# Design review of a nanobody against a plasmid stabilization protein

The starting design was a 123-residue nanobody (VHH), modelled against a mostly helical face of a plasmid stabilization protein from the Bacteroidota/Chlorobiota group. All structures and binding outcomes here came from computation, not experiment.

Target sequence: MKEVQWTETAKKTLQETSDFILELWNSNVNDGFVEQLEYRINQLQNNPELGTAFQNTQIRKLVIHKTVSLFYTNTPKYIKLLVIWDNRQNSDKLLDKLTDANKR

Starting design: EVQLVESGGGLVQPGGSLRLSCAASGFSLSSLRRIGWVRRAPGKGEELVAYIYTSLGVTWYADSVKGRFTISADISKNTAYLQMNSLRVEDTAVYYCARVLGVSGPRYQYDYWGQGTLVTVSS

Predicted starting complex, target first:
């Protein structure tokens, strides 16, 4: 299984997305989101090419749950998690967050 | 019944180290999703010190402890840990383990509070 690296931006956006789900829905929906995220990360560790290429970059996108996606890159050594993102948010902010995650 | 039990507190000199444990029973640690350490000192309010997503391994730390404290979880032992290094007098508090339900803004929500373990940092 390939090693996973959490960027600081990915950690922050996980927290923000989880808190958003708790406010909009409830803890049961949040538990489902977290469980699905765990499952999909495990799938990536066994198949790093599972996500689809994002805007012809080396960044890949994997849908996690409903409107939430995981953005990552597959480096030679590890899978680098960049952003967890709800598609209902402004896409200009997504590009800013992906840029910040890659600087790490 | 779900219980979180803290241990590992004690008296330590400034600059010293302690490791706190939070043993879970009644539930698996992974099913609690997010576990945190909260501290209370005399004359001060609660401070969420750190939390961990138990299965994902994602951690967060308050600025006051970042770089000095490390939170971890061992699913096989059903226990979370707080390694406290470079302790300061201002770290003196009762430390509680709890499930963290929300961390946004002023609405930190917790349940399954333990009874707390006292950490005293004094020369």
């Amino acid at each position: 299984m390939k090693e996973v690296q959490w960027t600081e931006t990915a950690k922050k956006t996980l927290q923000e997305t989880s808190d958003f789900i708790l406010e909009l829905w409830n803890s049961n929906v949040n538990d489902g989101f977290v469980e699905q995220l765990e499952y999909r990360i495990n799938q990536l560790q066994n198949n790093p090419e599972l996500g689809t290429a994002f805007q012809n970059t080396q960044i890949r996108k994997l849908v996690i749950h409903k409107t939430v996606s995981l953005f990552y890159t597959n480096t030679p050594k590890y899978i680098k998690l960049l952003v967890i993102w709800d598609n209902r948010q402004n896409s200009d902010k997504l590009l800013d967050k992906l840029t910040d995650a890659n600087k790490r | 019944e779900v219980q979180l039990v803290e241990s590992g507190g004690g008296l330590v000199q400034p600059g010293g180290s302690l490791r706190l444990s939070c043993a879970a029973s009644g539930f698996s640690l992974s099913s609690l999703r997010r576990i945190g350490w909260v501290r209370r000192a005399p004359g001060k309010g609660e401070e969420l010190v750190a939390y961990i997503y138990t299965s994902l391994g994602v951690t967060w730390y308050a600025d006051s402890v970042k770089g000095r404290f490390t939170i971890s979880a061992d699913i096989s032992k059903n226990t979370a840990y707080l390694q406290m290094n470079s302790l300061r007098v201002e770290d003196t508090a009762v430390y509680y383990c709890a499930r963290v339900l929300g961390v946004s803004g002023p609405r930190y929500q917790y349940d399954y509070w333990g009874q707390g373990t006292l950490v005293t940092v004094s020369s």

Residues are numbered sequentially along each chain, not by an antibody scheme.

The binder's CDR2 supplied most of the hydrophobic packing. Its Tyr53, Leu56 and Val58 together covered target Trp6, Lys11, Leu14 and Glu38, while its Ser55 also lay against Glu38 and its Tyr51 hydrogen-bonded to target Gln15. In CDR1, Arg33 formed salt bridges with target Glu35 and Glu38, and Arg34 paired with target Asp19. From CDR3, Val103 rested on target Gln15 and Ser104 hydrogen-bonded to target Asp19.

Each candidate was built on, and compared with, the best design so far, called the reference. Initially this was the starting design.

## Tyr53Ile

The bottom line on Tyr53Ile was much poorer predicted binding. In the reference, this CDR2 tyrosine lay against target Leu14, but with isoleucine the binder could not be placed reliably. A short, branched side chain probably could not cover the same surface as the ring.

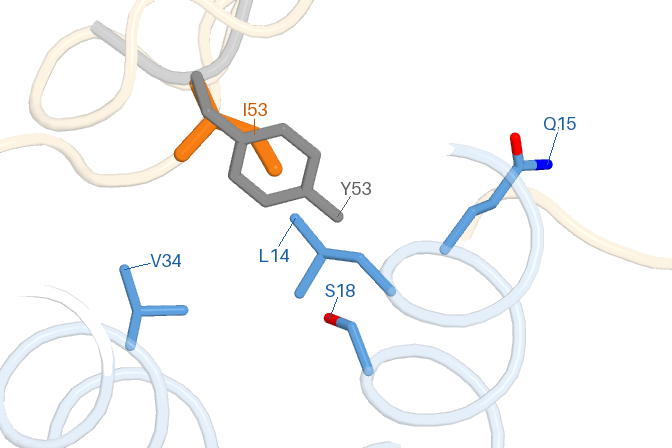
Tyr53Ile, with the old side chain in gray, the new one in orange, and target Leu14, Gln15, Ser18 and Val34 in blue. Each close-up shows one of several predicted models, with close polar atoms joined by dashes; some don't hold up in repeat predictions, and the text doesn't count them.

## Val58Trp

With Val58Trp, predicted affinity fell far below that of the reference. The CDR2 valine had nestled against target Trp6, Lys11 and Leu14, and the candidate had no convincing binding mode. The indole was likely too bulky for a space that suited valine.

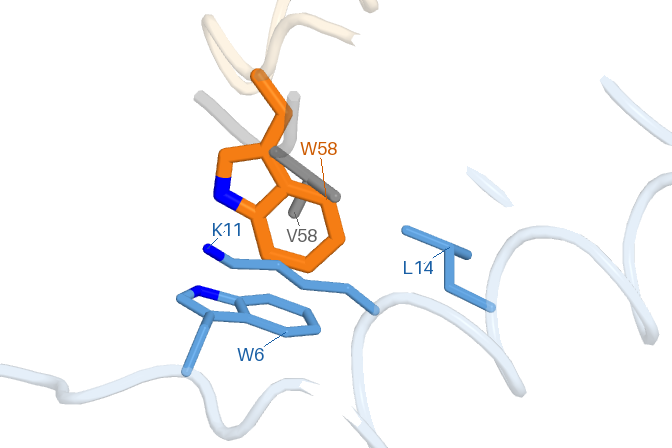
Val58Trp beside target Trp6, Lys11 and Leu14.

## Leu56Lys

When Leu56Lys was assessed, the binder was predicted to underperform the reference by a wide margin. Leucine in CDR2 had packed against target Trp6 and Glu38, whereas lysine left the complex unresolved. A nearby glutamate might seem to invite a positive charge, but the site appeared to depend more on nonpolar packing.

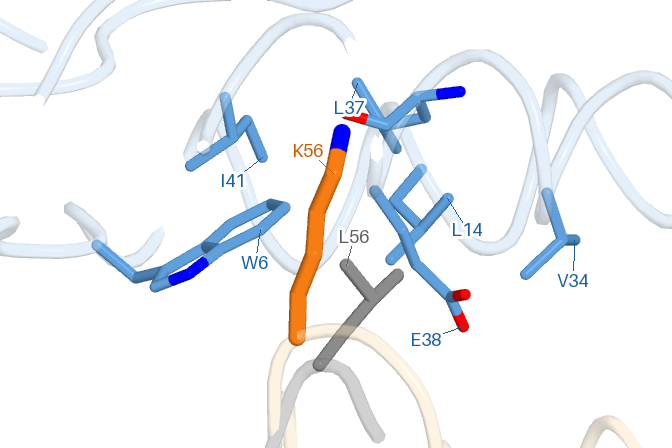
Leu56Lys laid onto the reference pose, among target Trp6, Leu14, Val34, Leu37, Glu38 and Ile41.

## Tyr53Leu

For Tyr53Leu, the verdict was much weaker computed binding. No dependable pose emerged to show whether leucine could take over the tyrosine's contact with target Leu14. Together with the isoleucine result, this suggested that hydrophobicity alone was insufficient here.

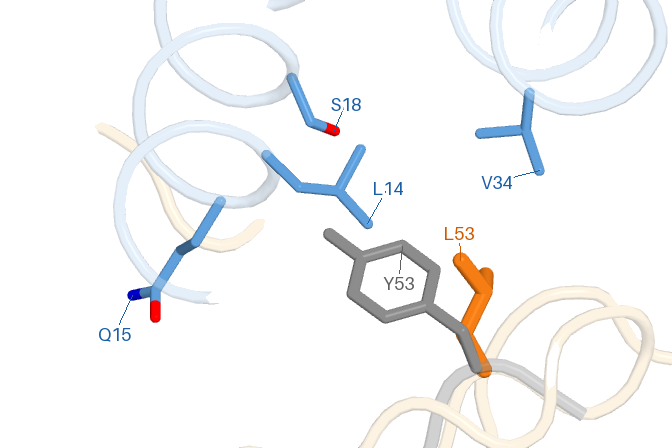
Tyr53Leu with target Leu14, Gln15, Ser18 and Val34.

## Arg34Asn

Relative to the reference, Arg34Asn lowered the expected affinity. The CDR1 arginine had formed a salt bridge with target Asp19, and the binder's placement became uncertain without it. Asparagine, being neutral and shorter, presumably could not replace that pairing.

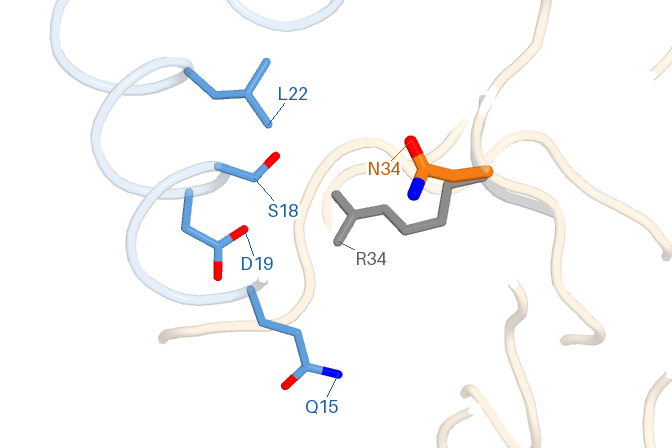
Arg34Asn near target Gln15, Ser18, Asp19 and Leu22.

## Tyr53Asn

The Tyr53Asn candidate underperformed the reference in predicted binding. A small amide replaced the ring that had met target Leu14, and no trustworthy complex resulted. Lost packing surface was a plausible cause, although the contacts did not explain why asparagine cost less than isoleucine or leucine.

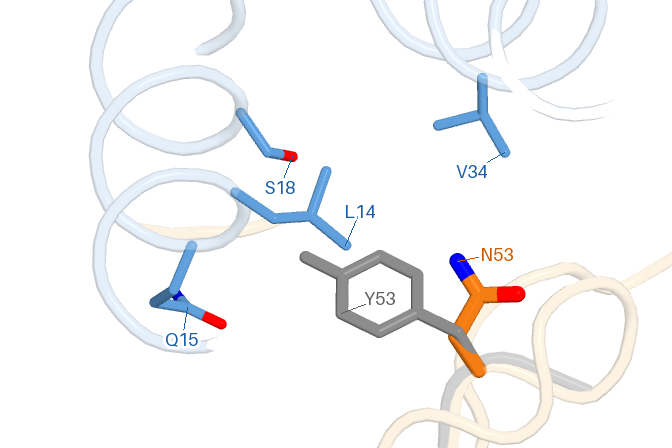
Tyr53Asn alongside target Leu14, Gln15, Ser18 and Val34.

## Thr59Asn

The upshot of Thr59Asn was essentially unchanged predicted binding. This CDR2 threonine only grazed target Lys11, and asparagine made no lasting contact, so there was apparently little to lose. The edit was not carried forward.

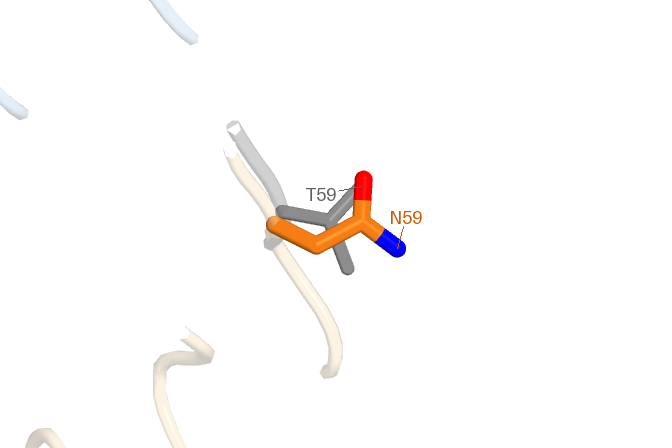
Thr59Asn, with no target residue close enough to be drawn.

## Gly102Ser

With Gly102Ser, modelled affinity dropped below that of the reference. The CDR3 glycine had brushed target Asp19 and Leu22, while the serine candidate lacked a well-defined pose. Such light contacts did not explain the loss, though the loop may have needed glycine's small size or backbone freedom.

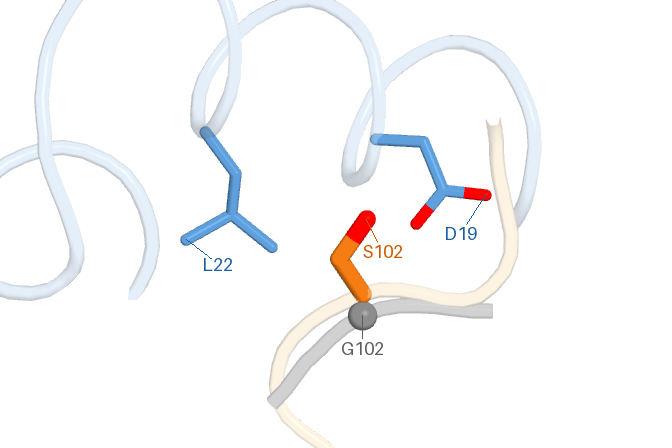
Gly102Ser next to target Asp19 and Leu22.

## Tyr53Met

On assessment, Tyr53Met was predicted to bind far less well than the reference. The tyrosine's packing against target Leu14 gave way to an uncertain arrangement of the chains. Methionine is long and adaptable, so its failure pointed to a need for a broad, rigid ring.

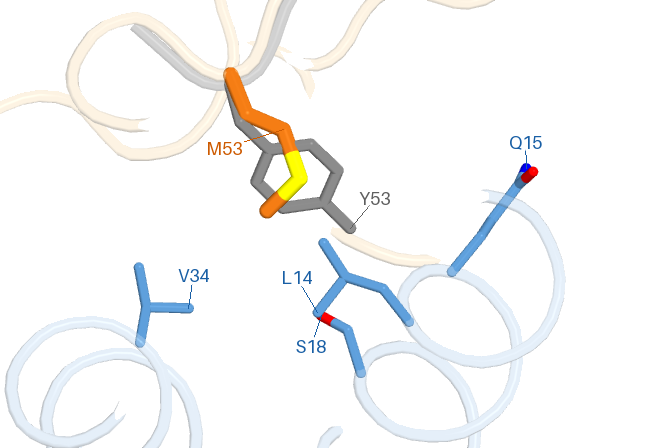
Tyr53Met shown with target Leu14, Gln15, Ser18 and Val34.

## Leu56Arg

The bottom line on Leu56Arg was a large loss of predicted binding. Where leucine had sat against target Trp6 and Glu38, arginine yielded no credible docking. As with lysine, the likely problem was a long, charged side chain in largely hydrophobic surroundings.

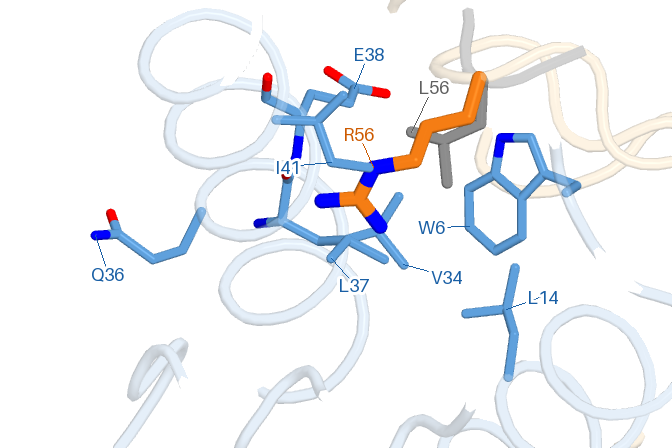
Leu56Arg laid onto the reference pose, with target residues including Trp6, Leu14, Leu37, Glu38 and Ile41.

## Arg34Phe

Compared with the reference, Arg34Phe sharply lowered the computed affinity. Phenylalanine could not reproduce the salt bridge to target Asp19, and the binder found no settled position. A nonpolar ring beside a carboxylate may have been harder to accommodate than the polar asparagine tried earlier.

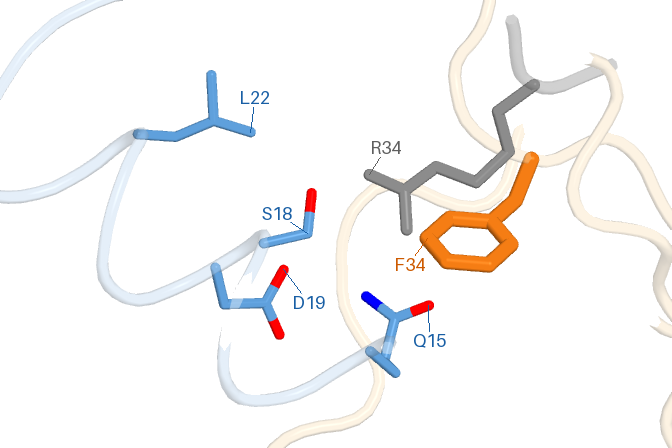
Arg34Phe beside target Gln15, Ser18, Asp19 and Leu22.

## Arg33Trp

The binder carrying Arg33Trp was predicted to underperform the reference. The CDR1 arginine had lain along target Asp31 and Val34 while pairing with Glu35 and Glu38. Tryptophan gave no reliable pose, plausibly because it removed a positive charge from this acidic patch. The starting design remained the reference.

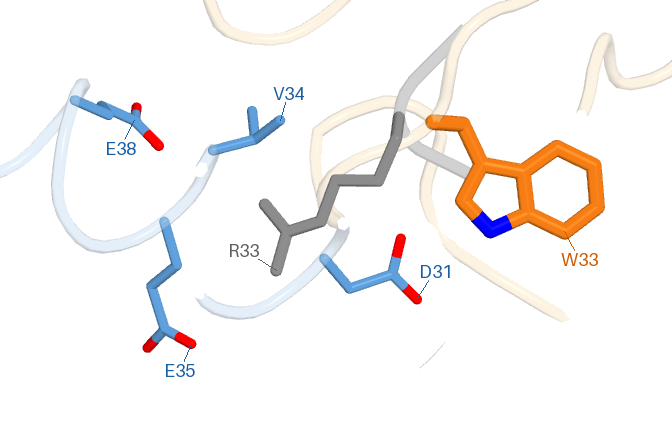
Arg33Trp near target Asp31, Val34, Glu35 and Glu38.

## Tyr53Trp

For Tyr53Trp, the verdict was greatly improved predicted binding. Tryptophan kept the tyrosine's contact with target Leu14 and extended the packing to target Ser18 and Val34. The larger ring system seemed to fill space that tyrosine had left open, a reading consistent with the losses for every nonaromatic replacement tried. This candidate became the reference.

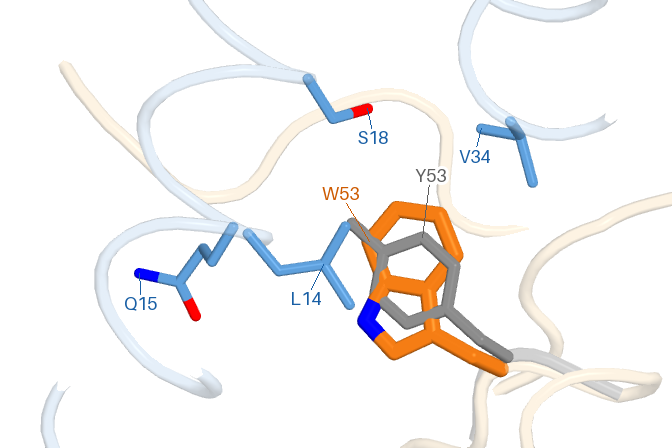
Tyr53Trp with target Leu14, Gln15, Ser18 and Val34.

## Ser55Gly

Added to the Tyr53Trp reference, Ser55Gly raised the expected affinity. The CDR2 serine had pressed against target Glu38, which glycine only skimmed. The gains lay elsewhere: binder Leu56 now reached target Leu14, and Arg99 in CDR3 formed a salt bridge with target Asp31. Removing the side chain may have let the binder settle more favorably. The edit was kept, making Tyr53Trp/Ser55Gly the reference.

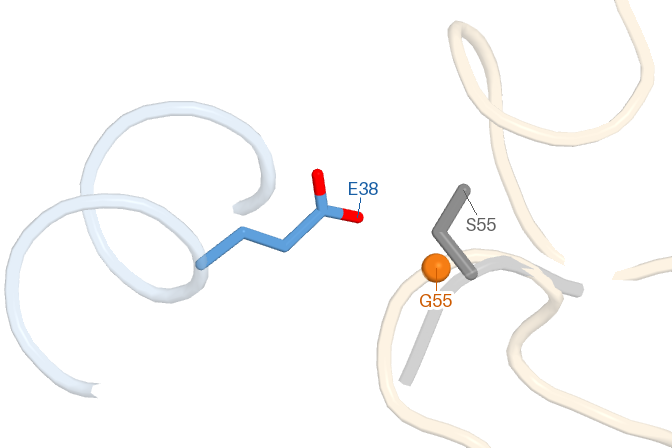
Ser55Gly next to target Glu38.

## Arg34Lys

When Arg34Lys was assessed, it fell short of the reference in predicted binding. Lysine hydrogen-bonded to target Gln15 instead of pairing with Asp19, and the binder shifted. Binder Leu32 gained packing against target Trp6 and Leu37 and a backbone hydrogen bond to Glu38. However, binder Tyr51 lost its hydrogen bond to target Gln15, and binder Trp53 lost touch with target Ser18 and Val34.

Charge alone therefore seemed insufficient, and arginine's reach and forked head group probably helped hold the interface in register. Arginine was retained.

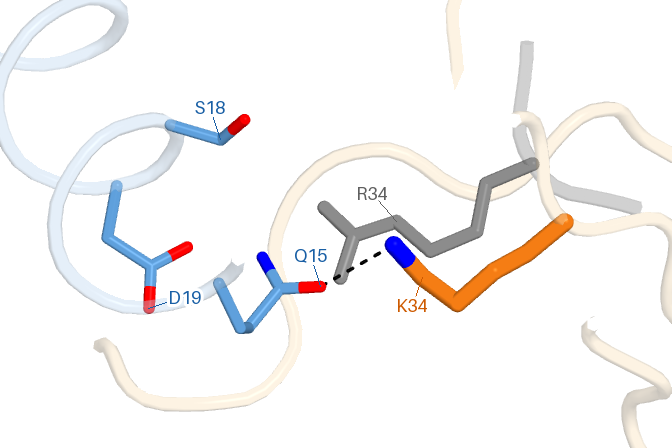
Arg34Lys alongside target Gln15, Ser18 and Asp19.

## Leu32Asn

The upshot of Leu32Asn was much poorer modelled binding. This CDR1 leucine had no persistent target contact in the reference, yet the asparagine candidate could not be positioned with confidence. The contacts offered no explanation, although leucine may have supported the loop that presents binder Arg33 and Arg34. The edit was dropped.

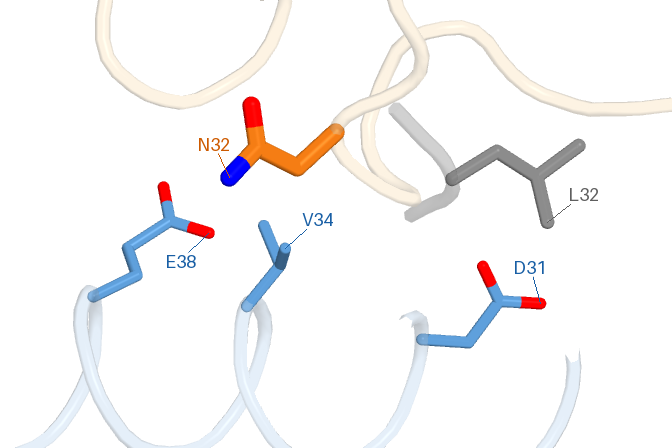
Leu32Asn shown with target Asp31, Val34 and Glu38.

## Arg33Lys

Relative to the reference, Arg33Lys raised the predicted affinity. Although binder Arg33 had engaged the target in the starting design, it no longer did so steadily in the Tyr53Trp/Ser55Gly background. Lysine packed along target Asp31, Val34 and Glu35 and formed salt bridges with Glu35 and Glu38. The slimmer cation may have fitted the acidic patch better once CDR2 had changed. Arg33Lys/Tyr53Trp/Ser55Gly became the reference.

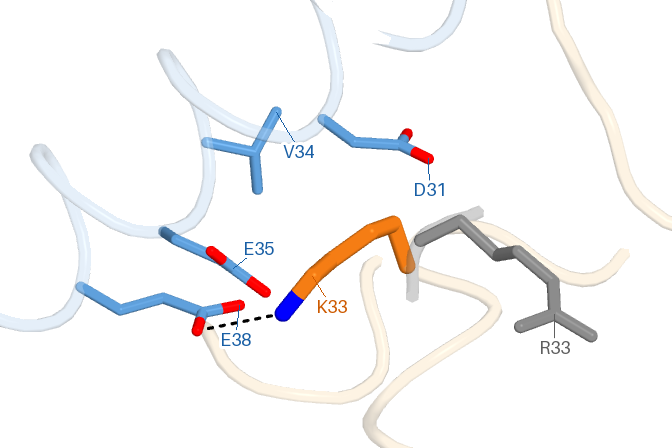
Arg33Lys beside target Asp31, Val34, Glu35 and Glu38.

## Gly57Arg

The Gly57Arg candidate was predicted to perform much like the reference. Neither glycine nor arginine at this CDR2 position held a stable contact with the target. The neighboring binder Leu56 picked up packing against target Leu37, but this brought no clear benefit, and the edit was not kept.

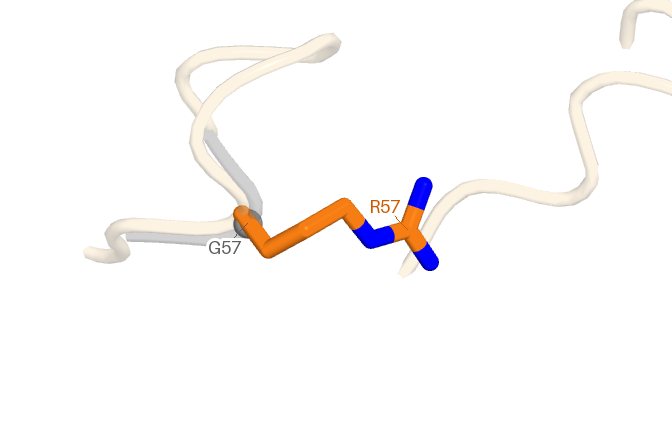
Gly57Arg, with no target residue near enough to appear.

## The final design: Arg33Lys/Tyr53Trp/Ser55Gly

The best design overall carried Arg33Lys/Tyr53Trp/Ser55Gly. Its predicted binding was far better than that of the start, and its interface was modelled with confidence.

Final design: EVQLVESGGGLVQPGGSLRLSCAASGFSLSSLKRIGWVRRAPGKGEELVAYIWTGLGVTWYADSVKGRFTISADISKNTAYLQMNSLRVEDTAVYYCARVLGVSGPRYQYDYWGQGTLVTVSS

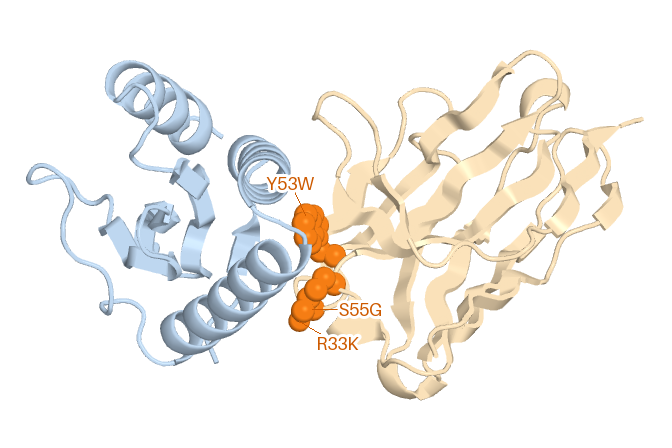
The whole final complex, with the target in pale blue, the binder in pale orange and the Arg33Lys/Tyr53Trp/Ser55Gly edits as orange spheres.

## What this target wants from a binder

The predictions favored closely fitted hydrophobic packing from CDR2. Binder position 53 did best with tryptophan, which spanned target Leu14, Ser18 and Val34. Tyrosine came next, and isoleucine, leucine, methionine and asparagine all fell below it. Around target Trp6, the preference was for the binder's moderately sized, nonpolar Leu56 and Val58, with glycine favored over serine at nearby position 55.

The target's acidic residues favored positive partners, but the choice of cation depended on the site. In the edited background, binder position 33 did better with lysine against target Glu35 and Glu38, whereas position 34 did better with arginine against target Asp19. Binder Arg99 paired with target Asp31, and binder Tyr51, Val103 and Ser104 engaged the Gln15 and Asp19 stretch of the target, though none of these was varied.

The computed results argued against a positive charge at binder position 56, a bulky ring at 58, and loss of charge at 33 or 34. They also favored keeping binder Leu32 and Gly102, where the replacements tried were costly despite little or no direct contact. Positions 57 and 59 each tolerated the edit tried there, without a predicted gain.